Researcher: The target is the bacterial enzyme 2-amino-4-hydroxy-6-hydroxymethyldihydropteridine pyrophosphokinase, and the binder is a nanobody.

Target sequence: MTKVYAGLGSNLGNKIENIIRAIDRIDAHEEICVKEKSGFYNTTPVGGPSQPDYVNCVIGLETEIEPQTLLKEFKEIEIELGRKPGVRWGPRVVDIDILLYGDRIVNDSNLKIPHERMHERVFVLEPLYEISPDIKHPVSGISISELLEKLK

Starting nanobody: QVQLVETGGGLVQPGGSLRLSCTASGFSFNFWAMNWVRQAPGKGLEWLSGIGPAGGGTYYVDSVKGRFTISRDNAKNTLYLQMNSLQPDDTAVYFCARATFFSSGDINALDYWGQGTQVTVSS

A model of the two together, with the target as the first chain:
């Protein structure tokens, strides 16, 4: 079993309910066990056109599912939660990103682990720190608390 | 129907200890950050402590840091406040409250409240 951290976000519809449904669907997979959930964090987008606020959450889970397969599972959940009867393509109501997969480094065209922008995102680092205060970025070795300090 | 019910208050001598409990029902307790707030006689509300859904991310107001410990048991849908070294200034009604968003010290971010339990510290 490998410890995996995933980020969830929603800015459309009932944002908290979208995240809860996504977490429940992830935990329903027989090869995945959700172990920790952060609180919900409200994030106001900066720059660009006015956008609705995001709600963000980070979860810790355990799995033996390989990173590329796990990505496919998360993308299917995103599609399923946005699907409406009679509509081939529904809106994307929740985003699910792999942040860390144990100490592994993945650098595929469609998948970067550690997530390539996590070090610049307070809405990832704060919830991650809440559930795993001692974790370090596997490339830089910098702690989550040090990464958060840099963004202040 | 969201319900939060506090128990464990009472009369205690200065220097004593109490453990407050808050039993939650009507919502998925393990998804939500929880808080303790108190109101001393004739005073406003004072936020004391908060805790994240997983039991991490604990925060305390300075006046209780080191004396009070917040914890939770998600299997029992129960929030706790262990209060040690109680002083007469700790006399208050103590409330359990749920937060929509996890943040420290923002009473205006608390969406559901219990009815409170009285704690009296006197000799």
């Amino acid at each position: 079993m490998t410890k995996v951290y995933a980020g969830l976000g929603s800015n459309l519809g009932n944002k908290i309910e979208n995240i809860i449904r996504a977490i429940d669907r992830i935990d329903a997979h027989e090869e995945i066990c959700v172990k920790e959930k952060s609180g919900f964090y409200n994030t106001t987008p900066v720059g660009g056109p006015s956008q609705p606020d995001y709600v963000n959450c980070v979860i810790g889970l355990e799995t033996e599912i390989e990173p590329q397969t796990l990505l496919k599972e998360f993308k299917e959940i995103e599609i399923e939660l946005g699907r409406k009867p009679g509509v081939r393509w529904g809106p994307r109501v929740v985003d699910i990103d792999i942040l860390l997969y144990g100490d592994r480094i993945v650098n595929d065209s469609n998948l970067k682990i550690p997530h390539e922008r996590m070090h610049e995102r307070v809405f990832v680092l704060e919830p991650l720190y809440e559930i795993s205060p001692d974790i370090k970025h596997p490339v830089s070795g910098i702690s989550i608390s040090e990464l958060l300090e840099k963004l202040k | 129907q969201v319900q939060l019910v506090e128990t464990g208050g009472g009369l205690v001598q200065p220097g004593g200890s109490l453990r407050l409990s808050c039993t939650a029902s009507g919502f998925s307790f393990n998804f939500w950050a929880m808080n303790w707030v108190r109101q001393a006689p004739g005073k406003g509300l004072e936020w004391l402590s908060g805790i994240g859904p997983a039991g991490g991310g604990t925060y305390y107001v300075d006046s209780v840091k080191g004396r009070f410990t917040i914890s939770r048991d998600n299997a029992k849908n129960t929030l706790y406040l262990q209060m040690n070294s109680l002083q007469p200034d700790d006399t208050a009604v103590y409330f359990c409250a749920r937060a929509t968003f996890f943040s420290s010290g923002d009473i205006n971010a608390l969406d559901y409240w219990g009815q409170g339990t009285q704690v009296t510290v006197s000799s």

Where is the site?

Modeller: It spans the target's Lys35 to Asn42, a stretch of strand and loop, along with a neighbouring strand and helices. Numbering is sequential along each chain, not by an antibody scheme. All structures and binding effects here are predictions, not experimental findings.

Researcher: The first round changes the nanobody's phenylalanine 31 to valine and phenylalanine 101 to leucine. Phe31, in CDR1, touches target Ile20, Ile23, Lys37 and Phe40, while Phe101, in CDR3, meets target Phe40, Tyr41, Asn42 and Val55. Briefly, the effect on binding?

Modeller: The pair is predicted to impair it, and the variant cannot be placed reliably. Both mutations shrink a hydrophobic side chain, but this round cannot separate their effects.

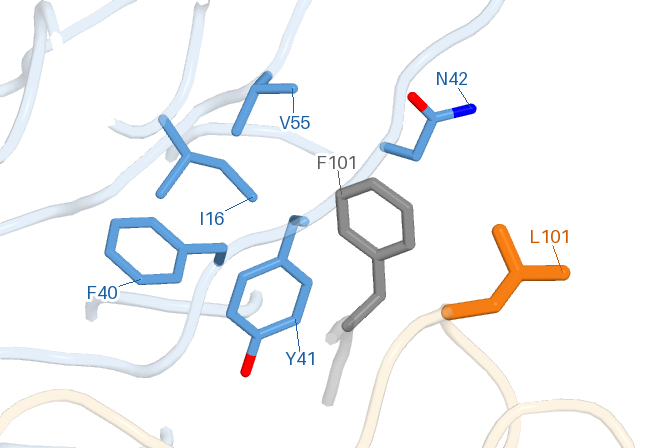
Phenylalanine 101 to leucine, overlaid on the earlier pose, with the old side chain gray, the new one orange and target residues including Phe40 and Val55 blue. Here and below, any dashes link polar atoms that lie close in one sampled model; only those that persist from model to model count as bonds in the text.

Researcher: Pro53, in CDR2, rests on target Ser38 and Gly39. If we change proline 53 to glutamine, do we lose affinity?

Modeller: Yes, predicted affinity falls, with no dependable pose. Proline's compact, rigid ring probably fits this target loop better than a flexible polar chain.

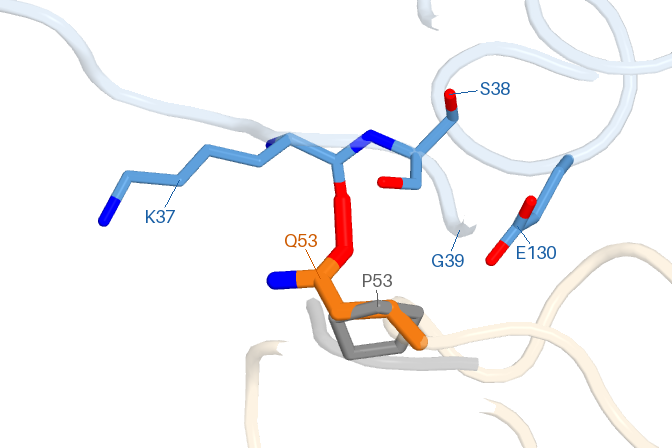
Proline 53 to glutamine, beside target Lys37, Ser38 and Gly39.

Researcher: Now phenylalanine 101 to leucine alone, replacing the ring against target Phe40, Tyr41, Asn42 and Val55. True or false: this binds less tightly than the running best.

Modeller: True, it is predicted to bind less tightly. Its contacts are uncertain, but leucine is also hydrophobic, so the ring's breadth or flatness seems to matter.

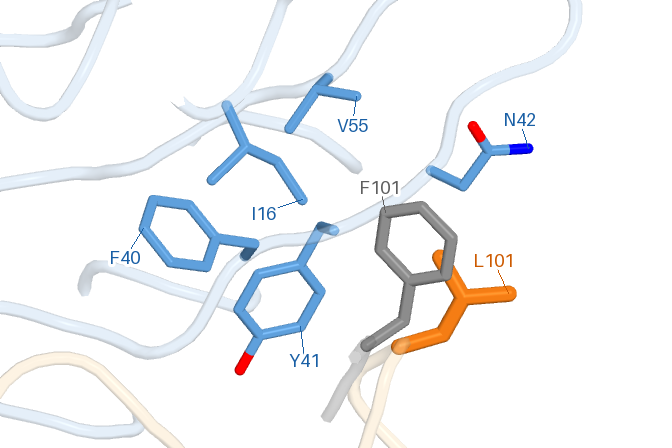
Phenylalanine 101 to leucine, overlaid on the earlier pose near target Phe40, Tyr41, Asn42 and Val55.

Researcher: Trp32, in CDR1, contacts target Ile16 and Phe40, and the binder's Pro53 contacts target Ser38 and Gly39. Estimate whether tryptophan 32 to leucine with proline 53 to tryptophan improves, impairs or maintains binding.

Modeller: It likely impairs binding, by prediction, and no clear arrangement emerges. Lost aromatic surface at 32, crowding at 53, or both could be responsible.

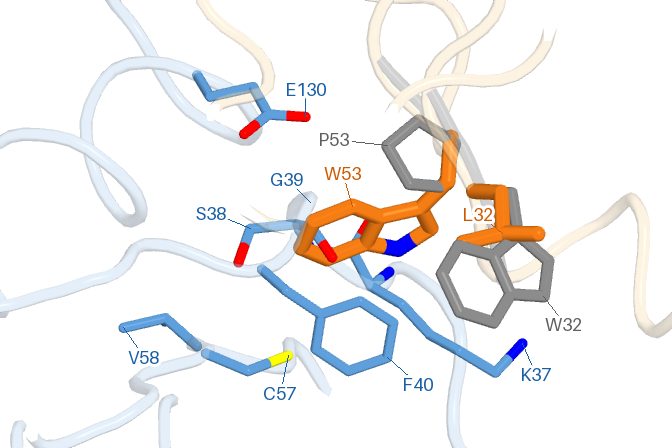
Tryptophan 32 to leucine and proline 53 to tryptophan, overlaid on the earlier pose near target Ser38, Gly39 and Phe40.

Researcher: Phenylalanine 31 to leucine replaces the ring lying against target Ile20, Ile23, Lys37 and Phe40. Briefly, what happens to binding?

Modeller: Modelled binding is impaired, and the pose is unresolved. Leucine may be too short to span that patch. The starting design remains the running best.

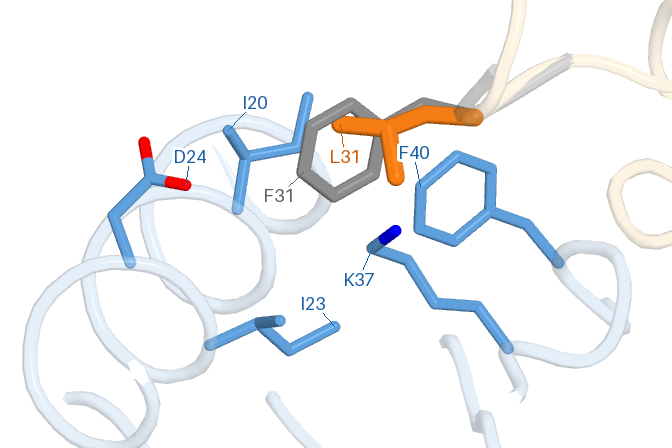
Phenylalanine 31 to leucine, overlaid on the earlier pose near target Ile20, Ile23 and Phe40.

Researcher: If we change phenylalanine 31 to tyrosine, on that same patch, do we lose affinity?

Modeller: No, predicted affinity rises greatly. Tyr31 keeps the contacts with target Ile20, Ile23 and Lys37, gives up target Phe40, and forms a hydrogen bond with target Asp24. The likely advantage is a ring that covers the hydrophobic surface while its hydroxyl reaches the carboxylate beside it. This becomes the running best.

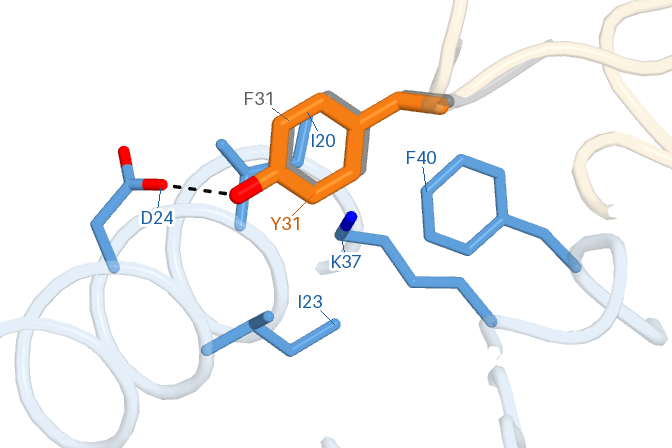
Phenylalanine 31 to tyrosine, among target Ile20, Ile23, Asp24 and Lys37.

Researcher: In that design, CDR2's Ala54 touches target Glu36 and shares a backbone hydrogen bond with target Lys37. True or false: alanine 54 to threonine weakens binding.

Modeller: False; it is computed to bind more tightly. Thr54 lies against target Glu36 and Lys37 and hydrogen-bonds to the latter's backbone, while the binder's Pro53 now touches that lysine too. Threonine's extra methyl and hydroxyl plausibly give a closer fit along the strand. The running best now carries Tyr31 and Thr54.

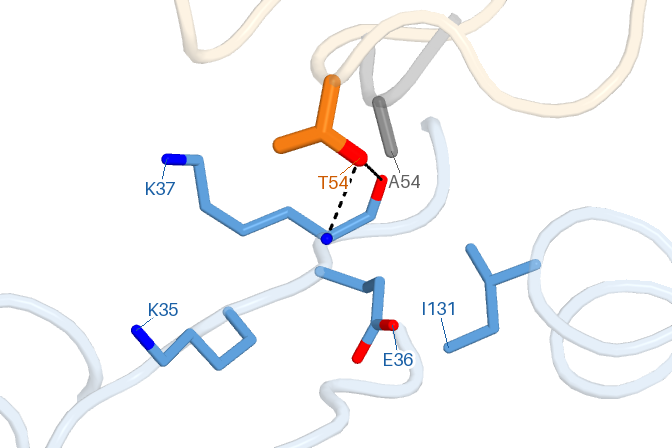
Alanine 54 to threonine, beside target Lys35, Glu36 and Lys37.

Researcher: Gly52, in CDR2, only grazes target Glu130. What is your estimate for glycine 52 to alanine?

Modeller: A large impairment is expected. Ala52 makes fuller contact with target Glu130, so the contacts alone don't explain the loss. Perhaps the methyl crowds the charged group or disturbs the binder's loop.

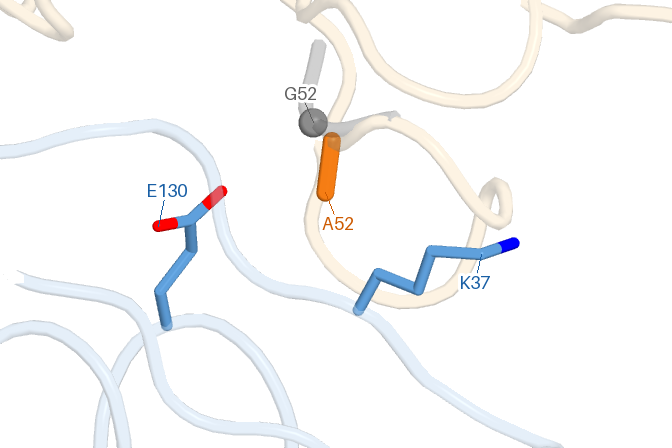
Glycine 52 to alanine, with target Lys37 and Glu130.

Researcher: The binder's Pro53 sits on target Lys37, Ser38 and Gly39, and its Thr54 on target Glu36 and Lys37. Briefly: proline 53 to glycine with threonine 54 to valine, and binding?

Modeller: Strongly impaired in the prediction, with no trustworthy placement. Glycine could loosen the loop, and valine lacks threonine's hydroxyl, but their shares are unknown.

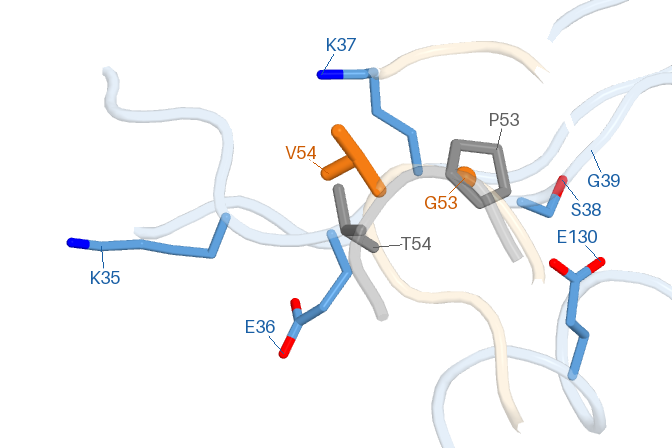
Proline 53 to glycine and threonine 54 to valine, overlaid on the earlier pose along target Glu36 to Gly39.

Researcher: If we change tryptophan 32 to serine, where the indole meets target Ile16 and Phe40, do we lose affinity?

Modeller: Yes, computed affinity falls sharply. The new contacts are unclear, but a small polar residue presumably cannot cover those hydrophobic side chains.

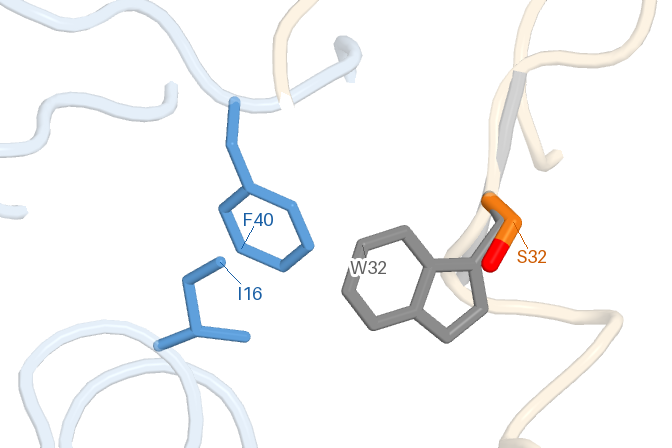
Tryptophan 32 to serine, beside target Ile16 and Phe40.

Researcher: Proline 53 to aspartate replaces the ring on target Lys37, Ser38 and Gly39. True or false: it binds less tightly than the running best.

Modeller: True, far less tightly as modelled, and without a settled pose. A nearby lysine does not guarantee a useful salt bridge. As with glutamine, losing proline's shape is a plausible cost, and burying a charge may add to it.

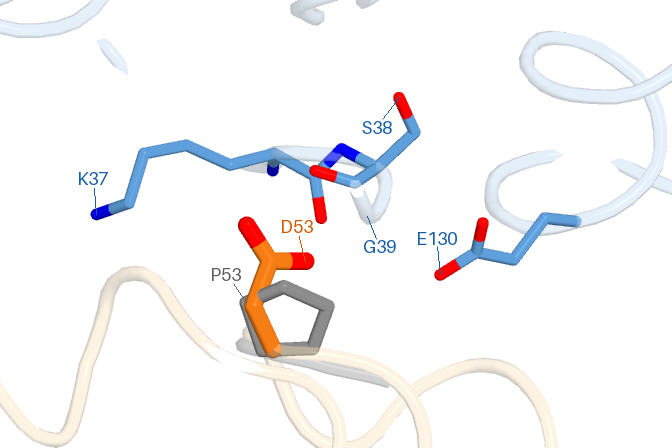
Proline 53 to aspartate, overlaid on the earlier pose near target Lys37, Ser38 and Gly39.

Researcher: Gly57, in CDR2, makes a backbone-to-backbone hydrogen bond with target Glu130. Estimate whether glycine 57 to histidine improves, impairs or maintains binding.

Modeller: It is expected to impair binding severely. The geometry is uncertain, though such a close backbone approach may depend on glycine's small size or the backbone angles it allows.

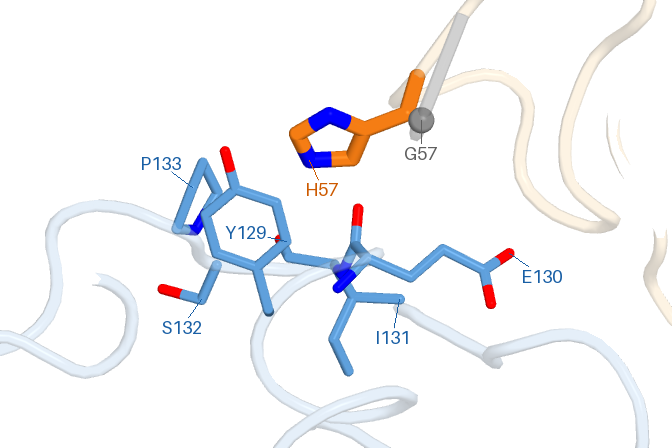
Glycine 57 to histidine, near target Tyr129, Glu130 and Ile131.

Researcher: Take glycine 52 to isoleucine, at the light contact with target Glu130, plus phenylalanine 101 to leucine, on the target patch around Phe40 and Val55. Briefly, the effect?

Modeller: Predicted binding is much weaker, and the complex is poorly defined. Leucine at 101 was unfavorable alone, as was even alanine at 52, so both mutations may contribute.

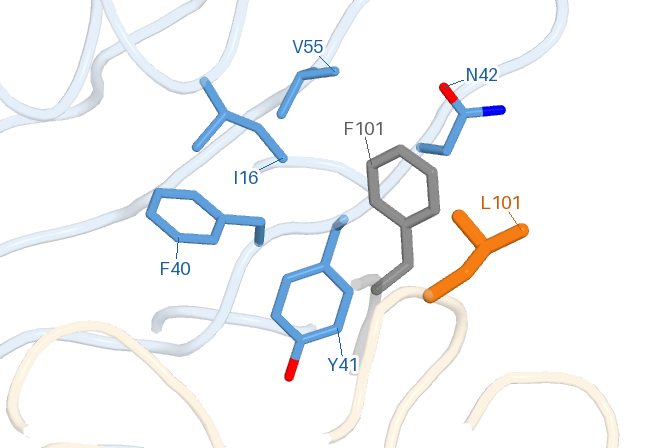
Phenylalanine 101 to leucine, overlaid on the earlier pose beside target Ile16, Phe40 and Val55.

Researcher: Phe102, in CDR3, touches target Gly39, Tyr41 and Glu130, and its backbone hydrogen-bonds to that of target Phe40, which the binder's Phe101 also contacts. If we combine phenylalanine 101 to leucine with phenylalanine 102 to histidine, do we lose affinity?

Modeller: Yes, modelled affinity drops steeply, leaving no reliable picture of the contacts. Since the leucine is already a liability, histidine's own effect cannot be read.

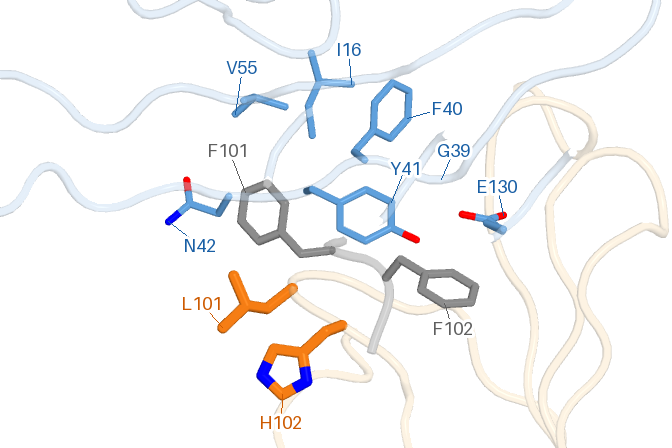
Phenylalanine 101 to leucine and phenylalanine 102 to histidine, overlaid on the earlier pose near target Gly39, Phe40 and Tyr41.

Researcher: The binder's Tyr31 covers target Ile20, Ile23 and Lys37 and bonds to target Asp24, while CDR2's Gly56 just brushes target Glu130. True or false: tyrosine 31 to threonine with glycine 56 to leucine weakens binding.

Modeller: True, by a wide predicted margin, and the placement is doubtful. Threonine probably lacks tyrosine's reach, and leucine may crowd CDR2, but neither is isolated here.

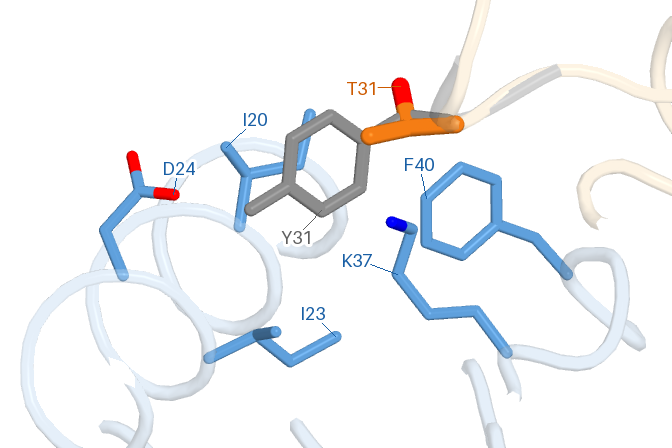
Tyrosine 31 to threonine, overlaid on the earlier pose near target Ile20, Ile23 and Asp24.

Researcher: Thr100, in CDR3, hardly reaches target Ile16 and Phe40, and the binder's Phe102 lies against target Gly39, Tyr41 and Glu130. Estimate the effect of threonine 100 to leucine with phenylalanine 102 to valine.

Modeller: It likely improves binding, according to the prediction. Leu100 settles against target Ile16. Val102 loses target Glu130 but keeps target Gly39, Tyr41 and the backbone bond to Phe40. Elsewhere, the binder's Trp32 gains contact with target Ile20, and its Phe101 loses target Tyr41. Better hydrophobic coverage around the target's Ile16 could explain the gain, though neither mutation can be credited alone. Both join the running best.

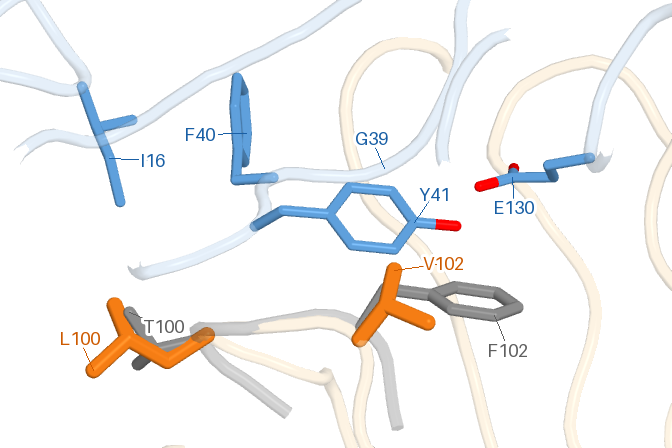
Threonine 100 to leucine and phenylalanine 102 to valine, with target Ile16, Gly39, Phe40 and Tyr41.

Researcher: Which design ranks highest overall?

Modeller: The one carrying Tyr31, Thr54, Leu100 and Val102. It is predicted to bind far better than the start, with a confidently modelled interface.

Its sequence is: QVQLVETGGGLVQPGGSLRLSCTASGFSFNYWAMNWVRQAPGKGLEWLSGIGPTGGGTYYVDSVKGRFTISRDNAKNTLYLQMNSLQPDDTAVYFCARALFVSSGDINALDYWGQGTQVTVSS

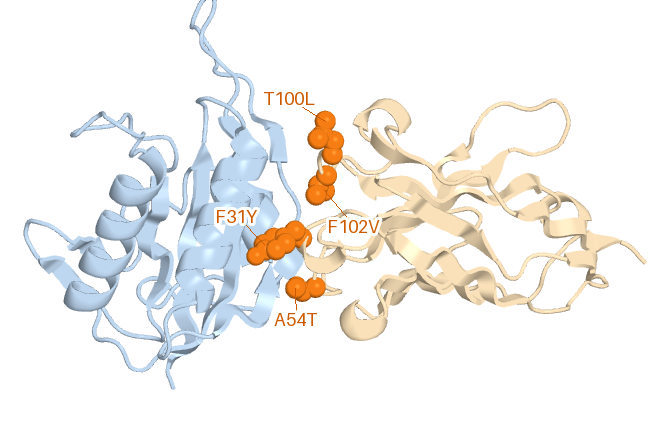
The whole final complex, with the target pale blue, the binder pale orange and the side chains that differ from the start as orange spheres.

Researcher: What does this target want from a binder?

Modeller: The predictions favor aromatic side chains over its hydrophobic surface. Tyrosine at 31 covers target Ile20 and Ile23 while bonding to Asp24, tryptophan at 32 meets target Ile16, Ile20 and Phe40, and phenylalanine at 101 meets target Ile16, Phe40, Asn42 and Val55. Leucine at 100 and valine at 102 are favored as a pair, so 102 need not be aromatic in that setting, where its backbone bond to target Phe40 persists.

In CDR2 they favor a compact fit: proline at 53 on the target's loop, threonine at 54 bonding to the backbone of target Lys37, and glycines at 52 and 57 beside target Glu130. They argue against adding side chains at those glycines, putting glutamine or aspartate at 53, or trading the rings at 31, 32 and 101 for smaller side chains.